A methionine lies exposed on a strand of the target, a cupin type-1 domain-containing protein from the Patescibacteria group, amid greasy side chains and charged loops. Against it sits a helical minibinder of 88 residues. All structures and changes in binding described here are computed, not measured.

Target sequence: MNTKFSNQKIKPVFGDSRGNIFDILEIPVTHIGKITFKKGAVRGNHYHKKSTQYSYVIGGKLELTIMGLNNKKIKKIILSEGDLTTIPPKMIHIYRALANSSILDITTYARGKKGYEEDTIRVKNDHV

Starting binder: KTEEEEEEELSARILSGLKPKIIDDAKEIIKDPKMTEEEKEEFFEDLIKDLKEFSENFKDNPEAAEILEEALKEVEELFKEFLEEVNQ

Co-folded model of the target and the binder:
């Protein structure tokens, strides 16, 4: 079953006087990277053939532009600290930093016999 | 400009930036020592199928469709060259 695009603010699962605990993702993942942006930087403009990408904003503010290659729809959304974005396959995504920002770039492979190799190739070639 | 014209121009600009990335990825696939010849062949076949579908999806936006057709042509040329080397 294909994942749909979504964005949600991750809320704490527990909090007390010491602080908060956040559960960001509870699925197997194959790659986690940290990407930083200086204000005004643009990164992305690629898509994944079979992988779902998750982006978690550690800090800052970014404009995410997405365009589905199958439906041609363009959408722009503003992301801030604590937002977790789910980007399905065959969706172009482009990030523009509105402030100094950082995200966790997290990928999973679609279940299937060759998911790992396809995801690894697409993720490694993310250039702007 | 109408909203529709603005969306069409933005789509073409996004695809114009995407095209060189697609070509570079295809070139890197050819060189990838971790992939078998069969895996590389499958990558190209899937990519060509996708580009044909994307071009059809954008047929009412001639500039976007042209960019996708150019990418398709370049990928098809790379695949042809790859197959010729494999079959030496």
């Amino acid at each position: 079953m294909n994942t749909k695009f979504s964005n949600q603010k991750i809320k704490p699962v527990f909090g007390d006087s010491r602080g908060n605990i956040f559960d960001i993702l509870e699925i197997p993942v194959t790659h986690i990277g940290k990407i930083t942006f200086k204000k005004g930087a643009v990164r992305g403009n690629h898509y994944h053939k079979k992988s779902t990408q998750y982006s978690y904003v550690i800090g800052g503010k970014l404009e995410l532009t997405i365009m589905g290659l199958n439906n041609k729809k363009i959408k722009k959304i503003i992301l801030s600290e604590g937002d977790l974005t789910t980007i399905p396959p065959k969706m172009i995504h482009i990030y523009r930093a509105l402030a100094n920002s950082s995200i966790l770039d997290i990928t999973t492979y679609a279940r299937g016999k060759k998911g790992y190799e396809e995801d690894t190739i697409r993720v490694k070639n993310d250039h702007v | 400009k109408t909203e529709e014209e603005e969306e069409e121009e933005l789509s073409a600009r996004i695809l114009s930036g995407l095209k060189p990335k697609i070509i570079d990825d295809a070139k890197e696939i050819i060189k990838d020592p971790k992939m078998t010849e069969e895996e590389k062949e499958e990558f190209f076949e899937d990519l060509i199928k996708d580009l044909k579908e994307f071009s059809e999806n954008f047929k009412d936006n001639p500039e976007a469709a042209e960019i996708l057709e150019e990418a398709l042509k370049e990928v098809e040329e790379l695949f042809k060259e790859f197959l010729e080397e494999v079959n030496q």

The methionine is target M67, and the binder's I14, L15 and F58 rest against it. Every substitution below is in the binder, and each step is compared with the current lead, initially the starting design.

## Step 1: D25K and D32S

D25 forms a salt bridge with target R122 and a hydrogen bond to N125, while D32 grazes target I121. Placed in the starting design, D25K and D32S favorably shift predicted binding. K25 pairs with target E117 and bonds to the backbone of E117 and T120; S32 makes no lasting contact. Removing acids near an acidic target helix may help. This becomes the current lead.

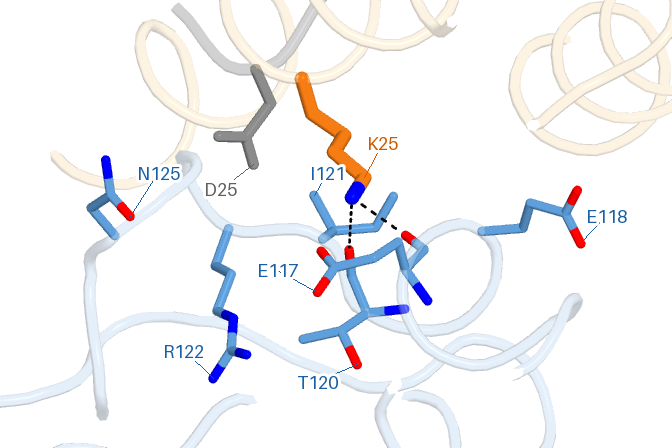
D25K near target E117, T120 and R122, with the old side chain gray, the new one orange and target residues blue. These views use one predicted model apiece and draw its polar contacts as dashes; only those that persist from model to model count as bonds in the text.

## Step 2: K34R and L47M

K34 only brushes target K114, and L47 target Y47. Relative to the current lead, K34R and L47M give an equivalent binder in the prediction. R34 still brushes K114 and M47 grazes target I121, so both are probably too peripheral to matter. The lead stays.

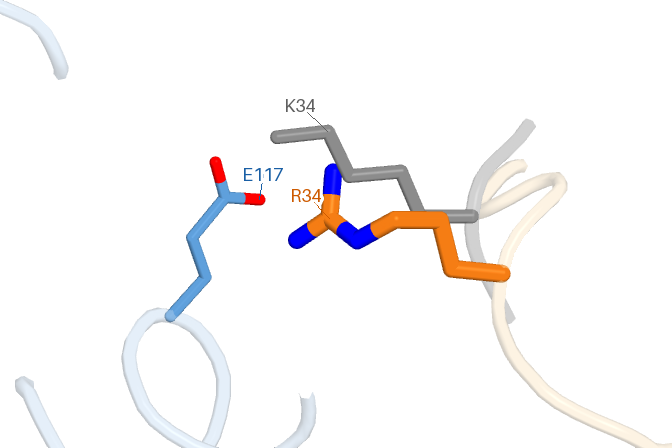
K34R with target E117.

## Step 3: K34R and F54W

K34 is at the margin, whereas F54 lies against target L69 and K90. Swapping in K34R and F54W is expected to weaken binding. R34 pairs with target E117, and W54 adds contact with target Y47 and a hydrogen bond to N70. Binder N57 stops leaning on N70, so the larger ring may crowd that loop. Neither substitution is kept.

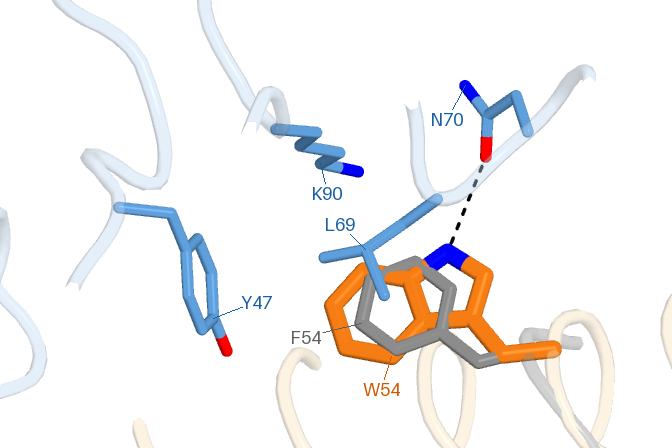
F54W among target Y47, L69, N70 and K90.

## Step 4: E39D and F43R

E39 forms a salt bridge with target K114, and F43 touches target I121. The predicted consequence of E39D and F43R is a loss of binding. The shorter D39 no longer reaches K114. R43 bonds to the backbone of target E118 but brings positive charge close to K49. Either could be the cost, and the lead stands.

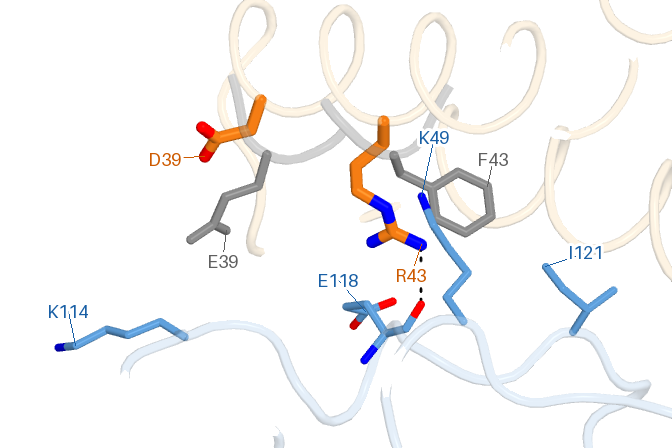
F43R and E39D near target K49, K114, E118 and I121.

## Step 5: K21G and K25E

K21 bonds to the backbone of target G44 and N45, touches V123 and pairs with D126; K25 pairs with target E117. K21G and K25E together shift computed binding favorably. Those polar links disappear, and E25 rests on target I121. Binder G17 gains a backbone-to-backbone hydrogen bond with target K124, and L18 reaches target L69 and V123. Removing the long side chain at 21 plausibly lets the helix settle closer. This is the new lead.

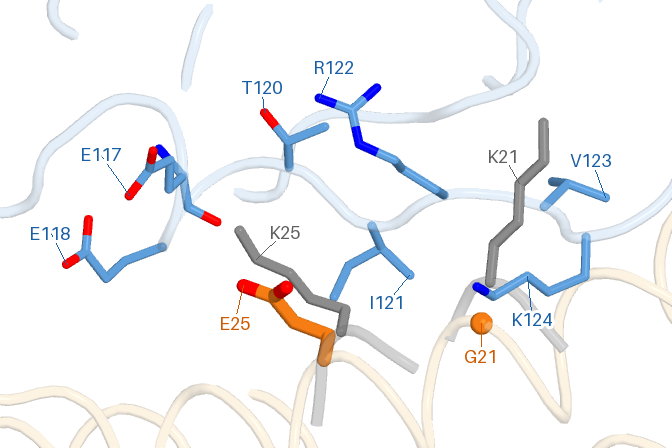
K25E and K21G beside target E117, I121, R122 and K124.

## Step 6: R13Y, I14Q, D24E and S55I

R13 bonds through its backbone to target N125, I14 covers target M67 and I92, D24 pairs with target K124, and S55 has no regular partner. R13Y, I14Q, D24E and S55I make a far poorer predicted binder. No reliable docked arrangement emerges, so contacts cannot explain why, though a polar group at 14 is a suspect. All are discarded.

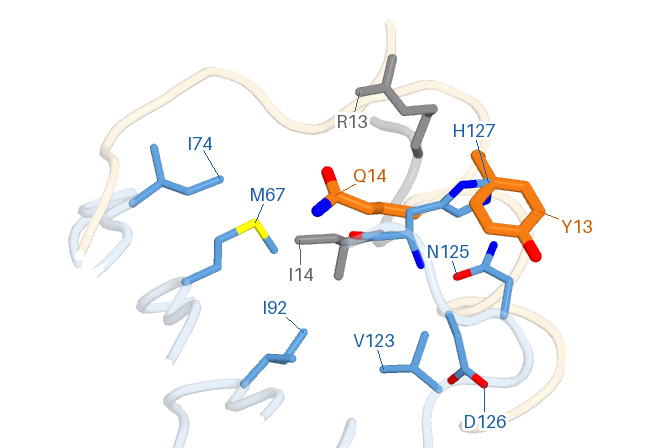
I14Q and R13Y, laid onto the earlier design's pose, near target M67, I92 and N125.

## Step 7: E7G, I14R, L47E and F54L

E7 touches target I74, I14 covers M67 and I92, L47 skims target Y47 and K49, and F54 meets L69 and K90. Introducing E7G, I14R, L47E and F54L should leave a weaker binder, by the model. E47 gains a salt bridge with K49, but G7 hardly reaches the target, R14 trades I92 for I74, and L54 loses K90. Poorer hydrophobic packing probably outweighs the new charge pair. The lead holds.

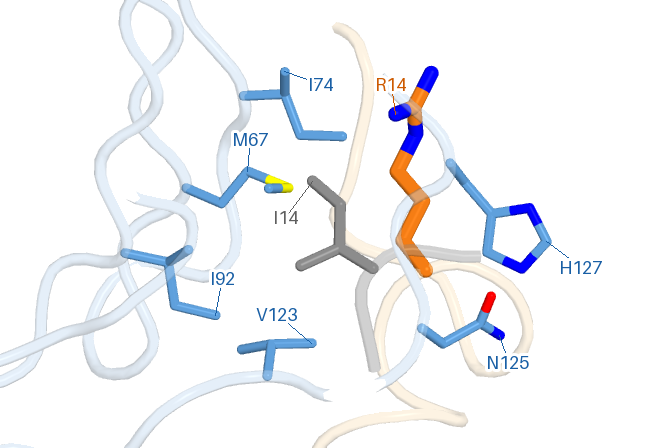
I14R near target M67, I74 and I92.

## Step 8: S32R and K34R

In the binder's loop, S32 grazes target E118 and K34 has no consistent partner. For complex formation, S32R and K34R mean a predicted loss. R32 only skims target E117 and E118, and R34 skims K114, which does little to explain the drop. The pair is set aside.

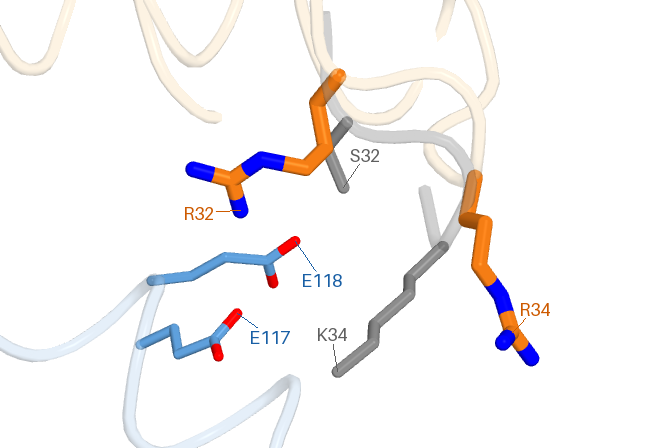
K34R and S32R near target E117 and E118.

## Step 9: R13Y and I14Q

R13 holds its backbone bond to target N125, and I14 sits on target M67 and I92. In the current lead, R13Y and I14Q unfavorably shift modelled binding. The binder moves: Y13 engages target H127, Q14 exchanges I92 for I74, and binder L15 leaves M67. As in step 7, a polar residue at 14 seems to suit this greasy patch poorly. The lead is unchanged.

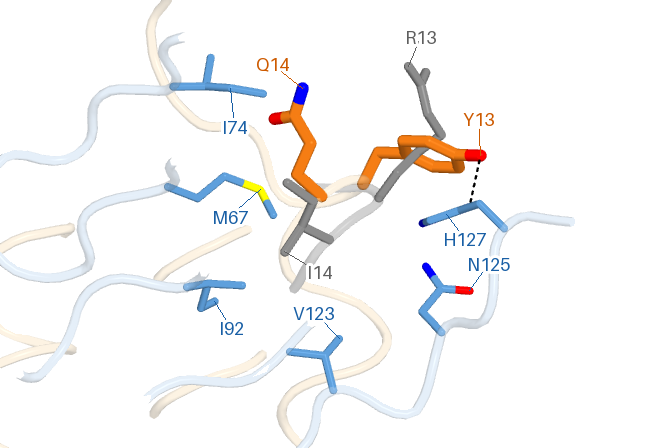
I14Q and R13Y near target M67, I92 and H127.

## Step 10: S11L, K34R, F54V and F58W

S11 skims target M67 and I74, and K34 is free. F54 meets target L69 and K90, and F58 spans M67, L69 and K72. S11L, K34R, F54V and F58W yield a much poorer binder in the calculation. L11 settles on M67 and I74 and R34 stays free, but V54 loses K90 and W58 swaps packing against L69 for a hydrogen bond to its backbone. Binder I14, L15 and L18 also shed contacts, suggesting a disturbed hydrophobic fit. Nothing is retained.

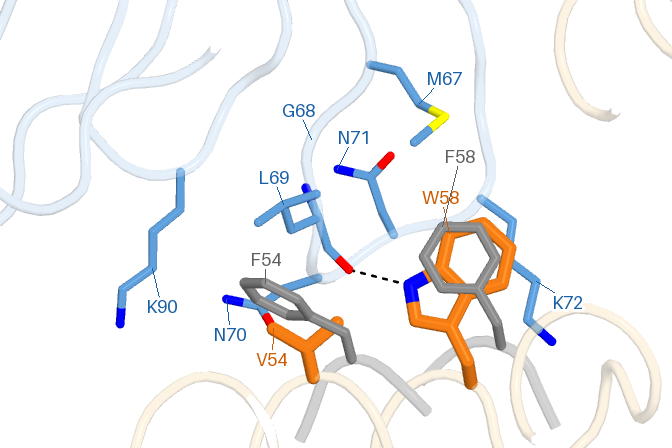
F58W and F54V around target M67, L69, K72 and K90.

## Step 11: L10F, R13Y, S32R and F43W

L10 touches target I74, R13 bonds to N125, S32 grazes E118, and F43 lies against K49. With L10F, R13Y, S32R and F43W swapped in, binding is predicted to be stronger. F10 spreads across target T65, M67, I74 and V128. Y13 rests on N125 and bonds to the backbone of target H127. R32 forms a salt bridge with E118, while W43 touches and hydrogen-bonds to both K49 and E118.

The larger rings probably fill spare room around the central patch, though no single substitution can take the credit. R13Y and S32R both appeared in losing sets, so context appears to matter. All four enter the lead.

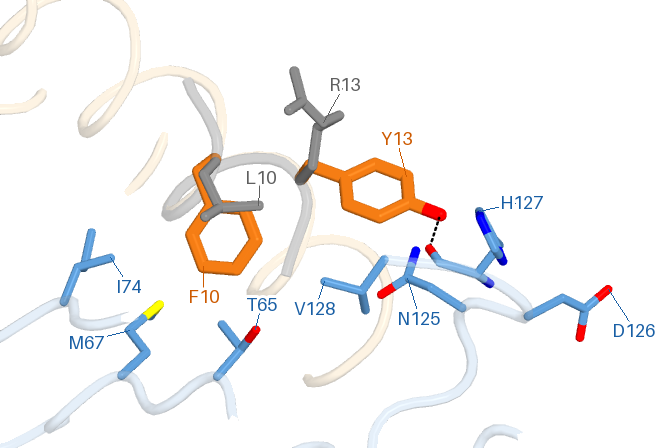
L10F and R13Y against target T65, M67, I74, N125, H127 and V128.

## Step 12: L15F, G21Q, N57W and F58M

L15 and F58 share target M67, G21 lies close to target I121, R122 and K124, and N57 bonds to the backbone of target L69 and N70. The computed effect of L15F, G21Q, N57W and F58M is a large loss. F15 adds target I92, Q21 meets V123, and W57 sprawls from M67 to I74 without those bonds. M58 scarcely reaches M67, and binder F10 loses M67 and I74. The added bulk likely displaces well-fitted contacts. The lead remains.

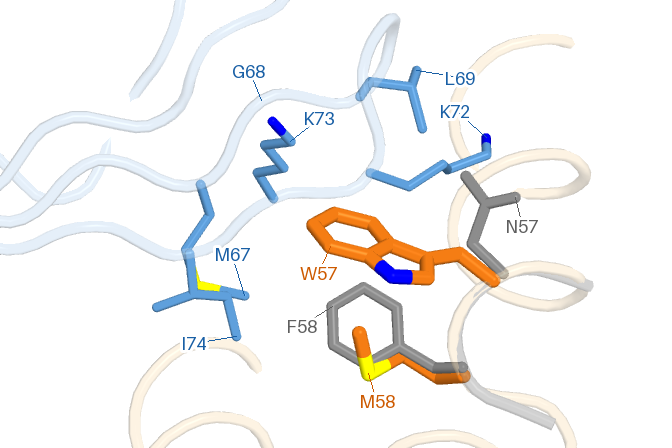
N57W and F58M near target M67, L69, K72 and I74, with the old binder laid onto the new pose.

## Step 13: F54V and N57Y

F54 lies against target L69 and K90, and N57 hydrogen-bonds to L69, N70 and K72. F54V and N57Y shift predicted binding sharply for the worse. V54 keeps only L69, and Y57 merely leans on N70. The compact amide and the phenyl ring seem to anchor this target loop jointly, and both stay in the lead.

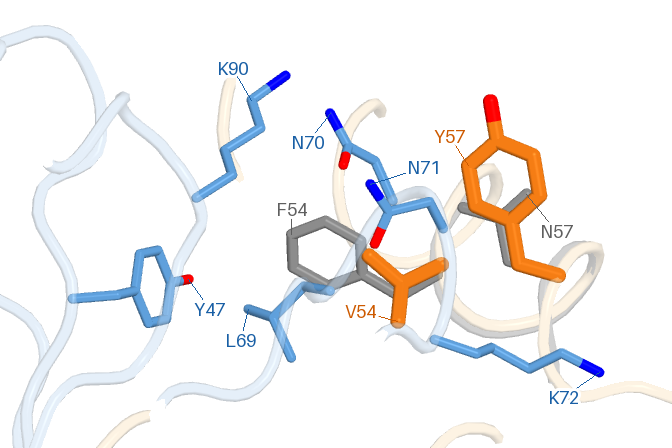
N57Y and F54V near target L69, N70, K72 and K90.

## Step 14: K34R and E76Q

Neither K34 nor E76, on the binder's third helix, holds a target contact. K34R and E76Q make an essentially equivalent binder, as modelled. R34 pairs with target E118, and Q76 stays out of the interface. An exposed salt bridge here apparently adds little, and the lead is kept.

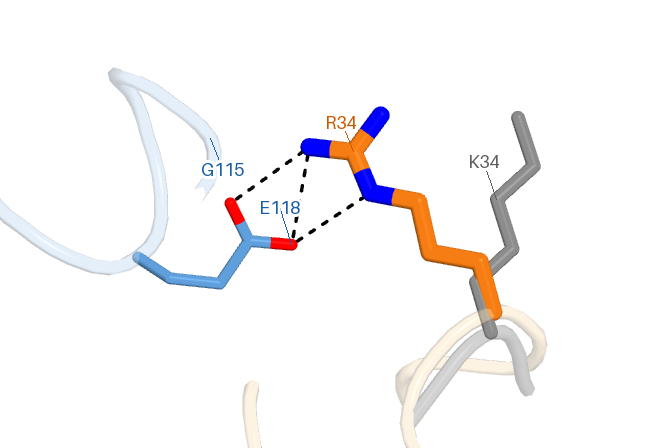
K34R near target G115 and E118.

## Step 15: G17W, G21Y, E25R and F54L

G17 bonds backbone to backbone with target K124, G21 sits close by, E25 rests on target I121, and F54 meets L69 and K90. Swapping in G17W, G21Y, E25R and F54L leaves a far weaker predicted binder. The model finds no trustworthy placement, so the cause is uncertain, but large rings replacing glycines could block the helix's close approach. The set is dropped.

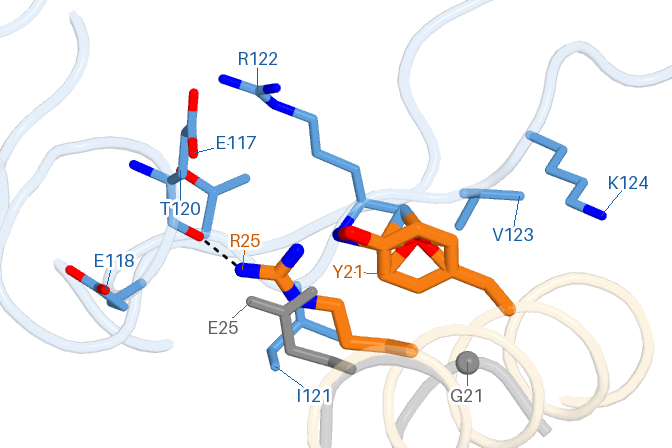
E25R and G21Y beside target I121, R122, V123 and K124.

## Step 16: F10V, Y13S, R32Y and F58E

F10 and F58 flank target M67, Y13 engages N125 and H127, and R32 pairs with E118. F10V, Y13S, R32Y and F58E bring a steep predicted loss in complex formation. V10 retains only target I74, S13 only its backbone bond, and Y32 loses the salt bridge. E58 pairs with target K72 but abandons M67 and L69. Uncovering the hydrophobic patch is the likely cost, and the lead stands.

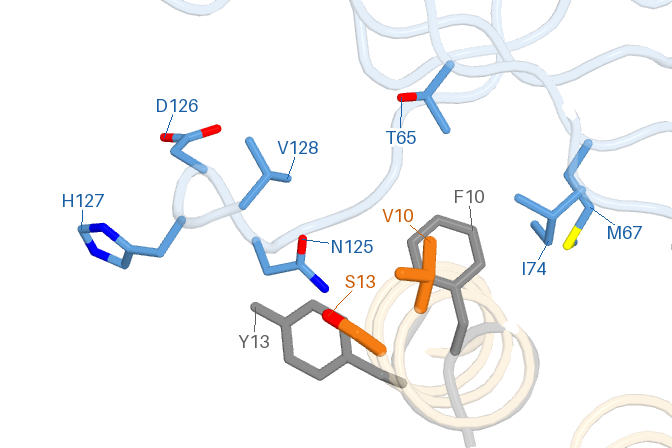
F10V and Y13S near target M67, I74, N125 and H127.

## What the target asks of a binder

The best design is the lead from step 11. It carries L10F, R13Y, K21G, D25E, D32R and F43W, and is predicted to bind far better than the start, with a confidently modelled interface.

Final binder: KTEEEEEEEFSAYILSGLKPGIIDEAKEIIKRPKMTEEEKEEWFEDLIKDLKEFSENFKDNPEAAEILEEALKEVEELFKEFLEEVNQ

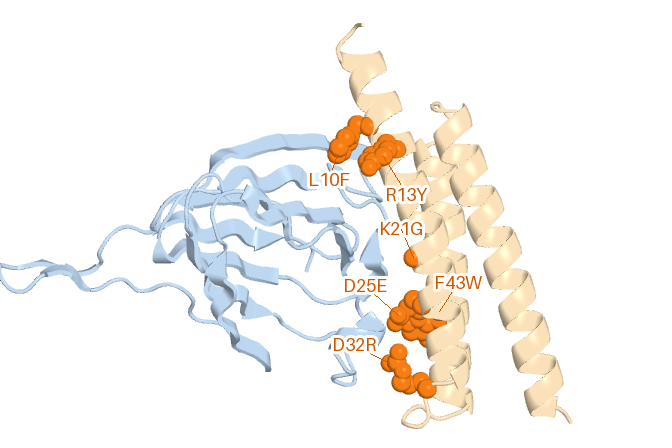
The final complex, target pale blue and binder pale orange, with side chains that differ from the start as orange spheres.

The predictions favor hydrophobic cover over target M67, L69, I74 and I92, supplied by binder F10, I14, L15, L18, F54 and F58. They favor glycines at 17 and 21 where the helix passes target K124, tyrosine at 13 beside target N125 and H127, and asparagine at 57 to bond with the backbone of target L69 and N70. At the rim, binder W43 spans target K49 and E118, while R32, D24, E39 and D50 pair with target E118, K124, K114 and K90, respectively.

The predictions argue against polar residues at 14, replacements for F54 or F58, and bulky rings at 17, 21 or 57. Because substitutions always came in groups, these preferences are inferences. Extra salt bridges alone are a poor guide: none rescues a design that gives up hydrophobic packing.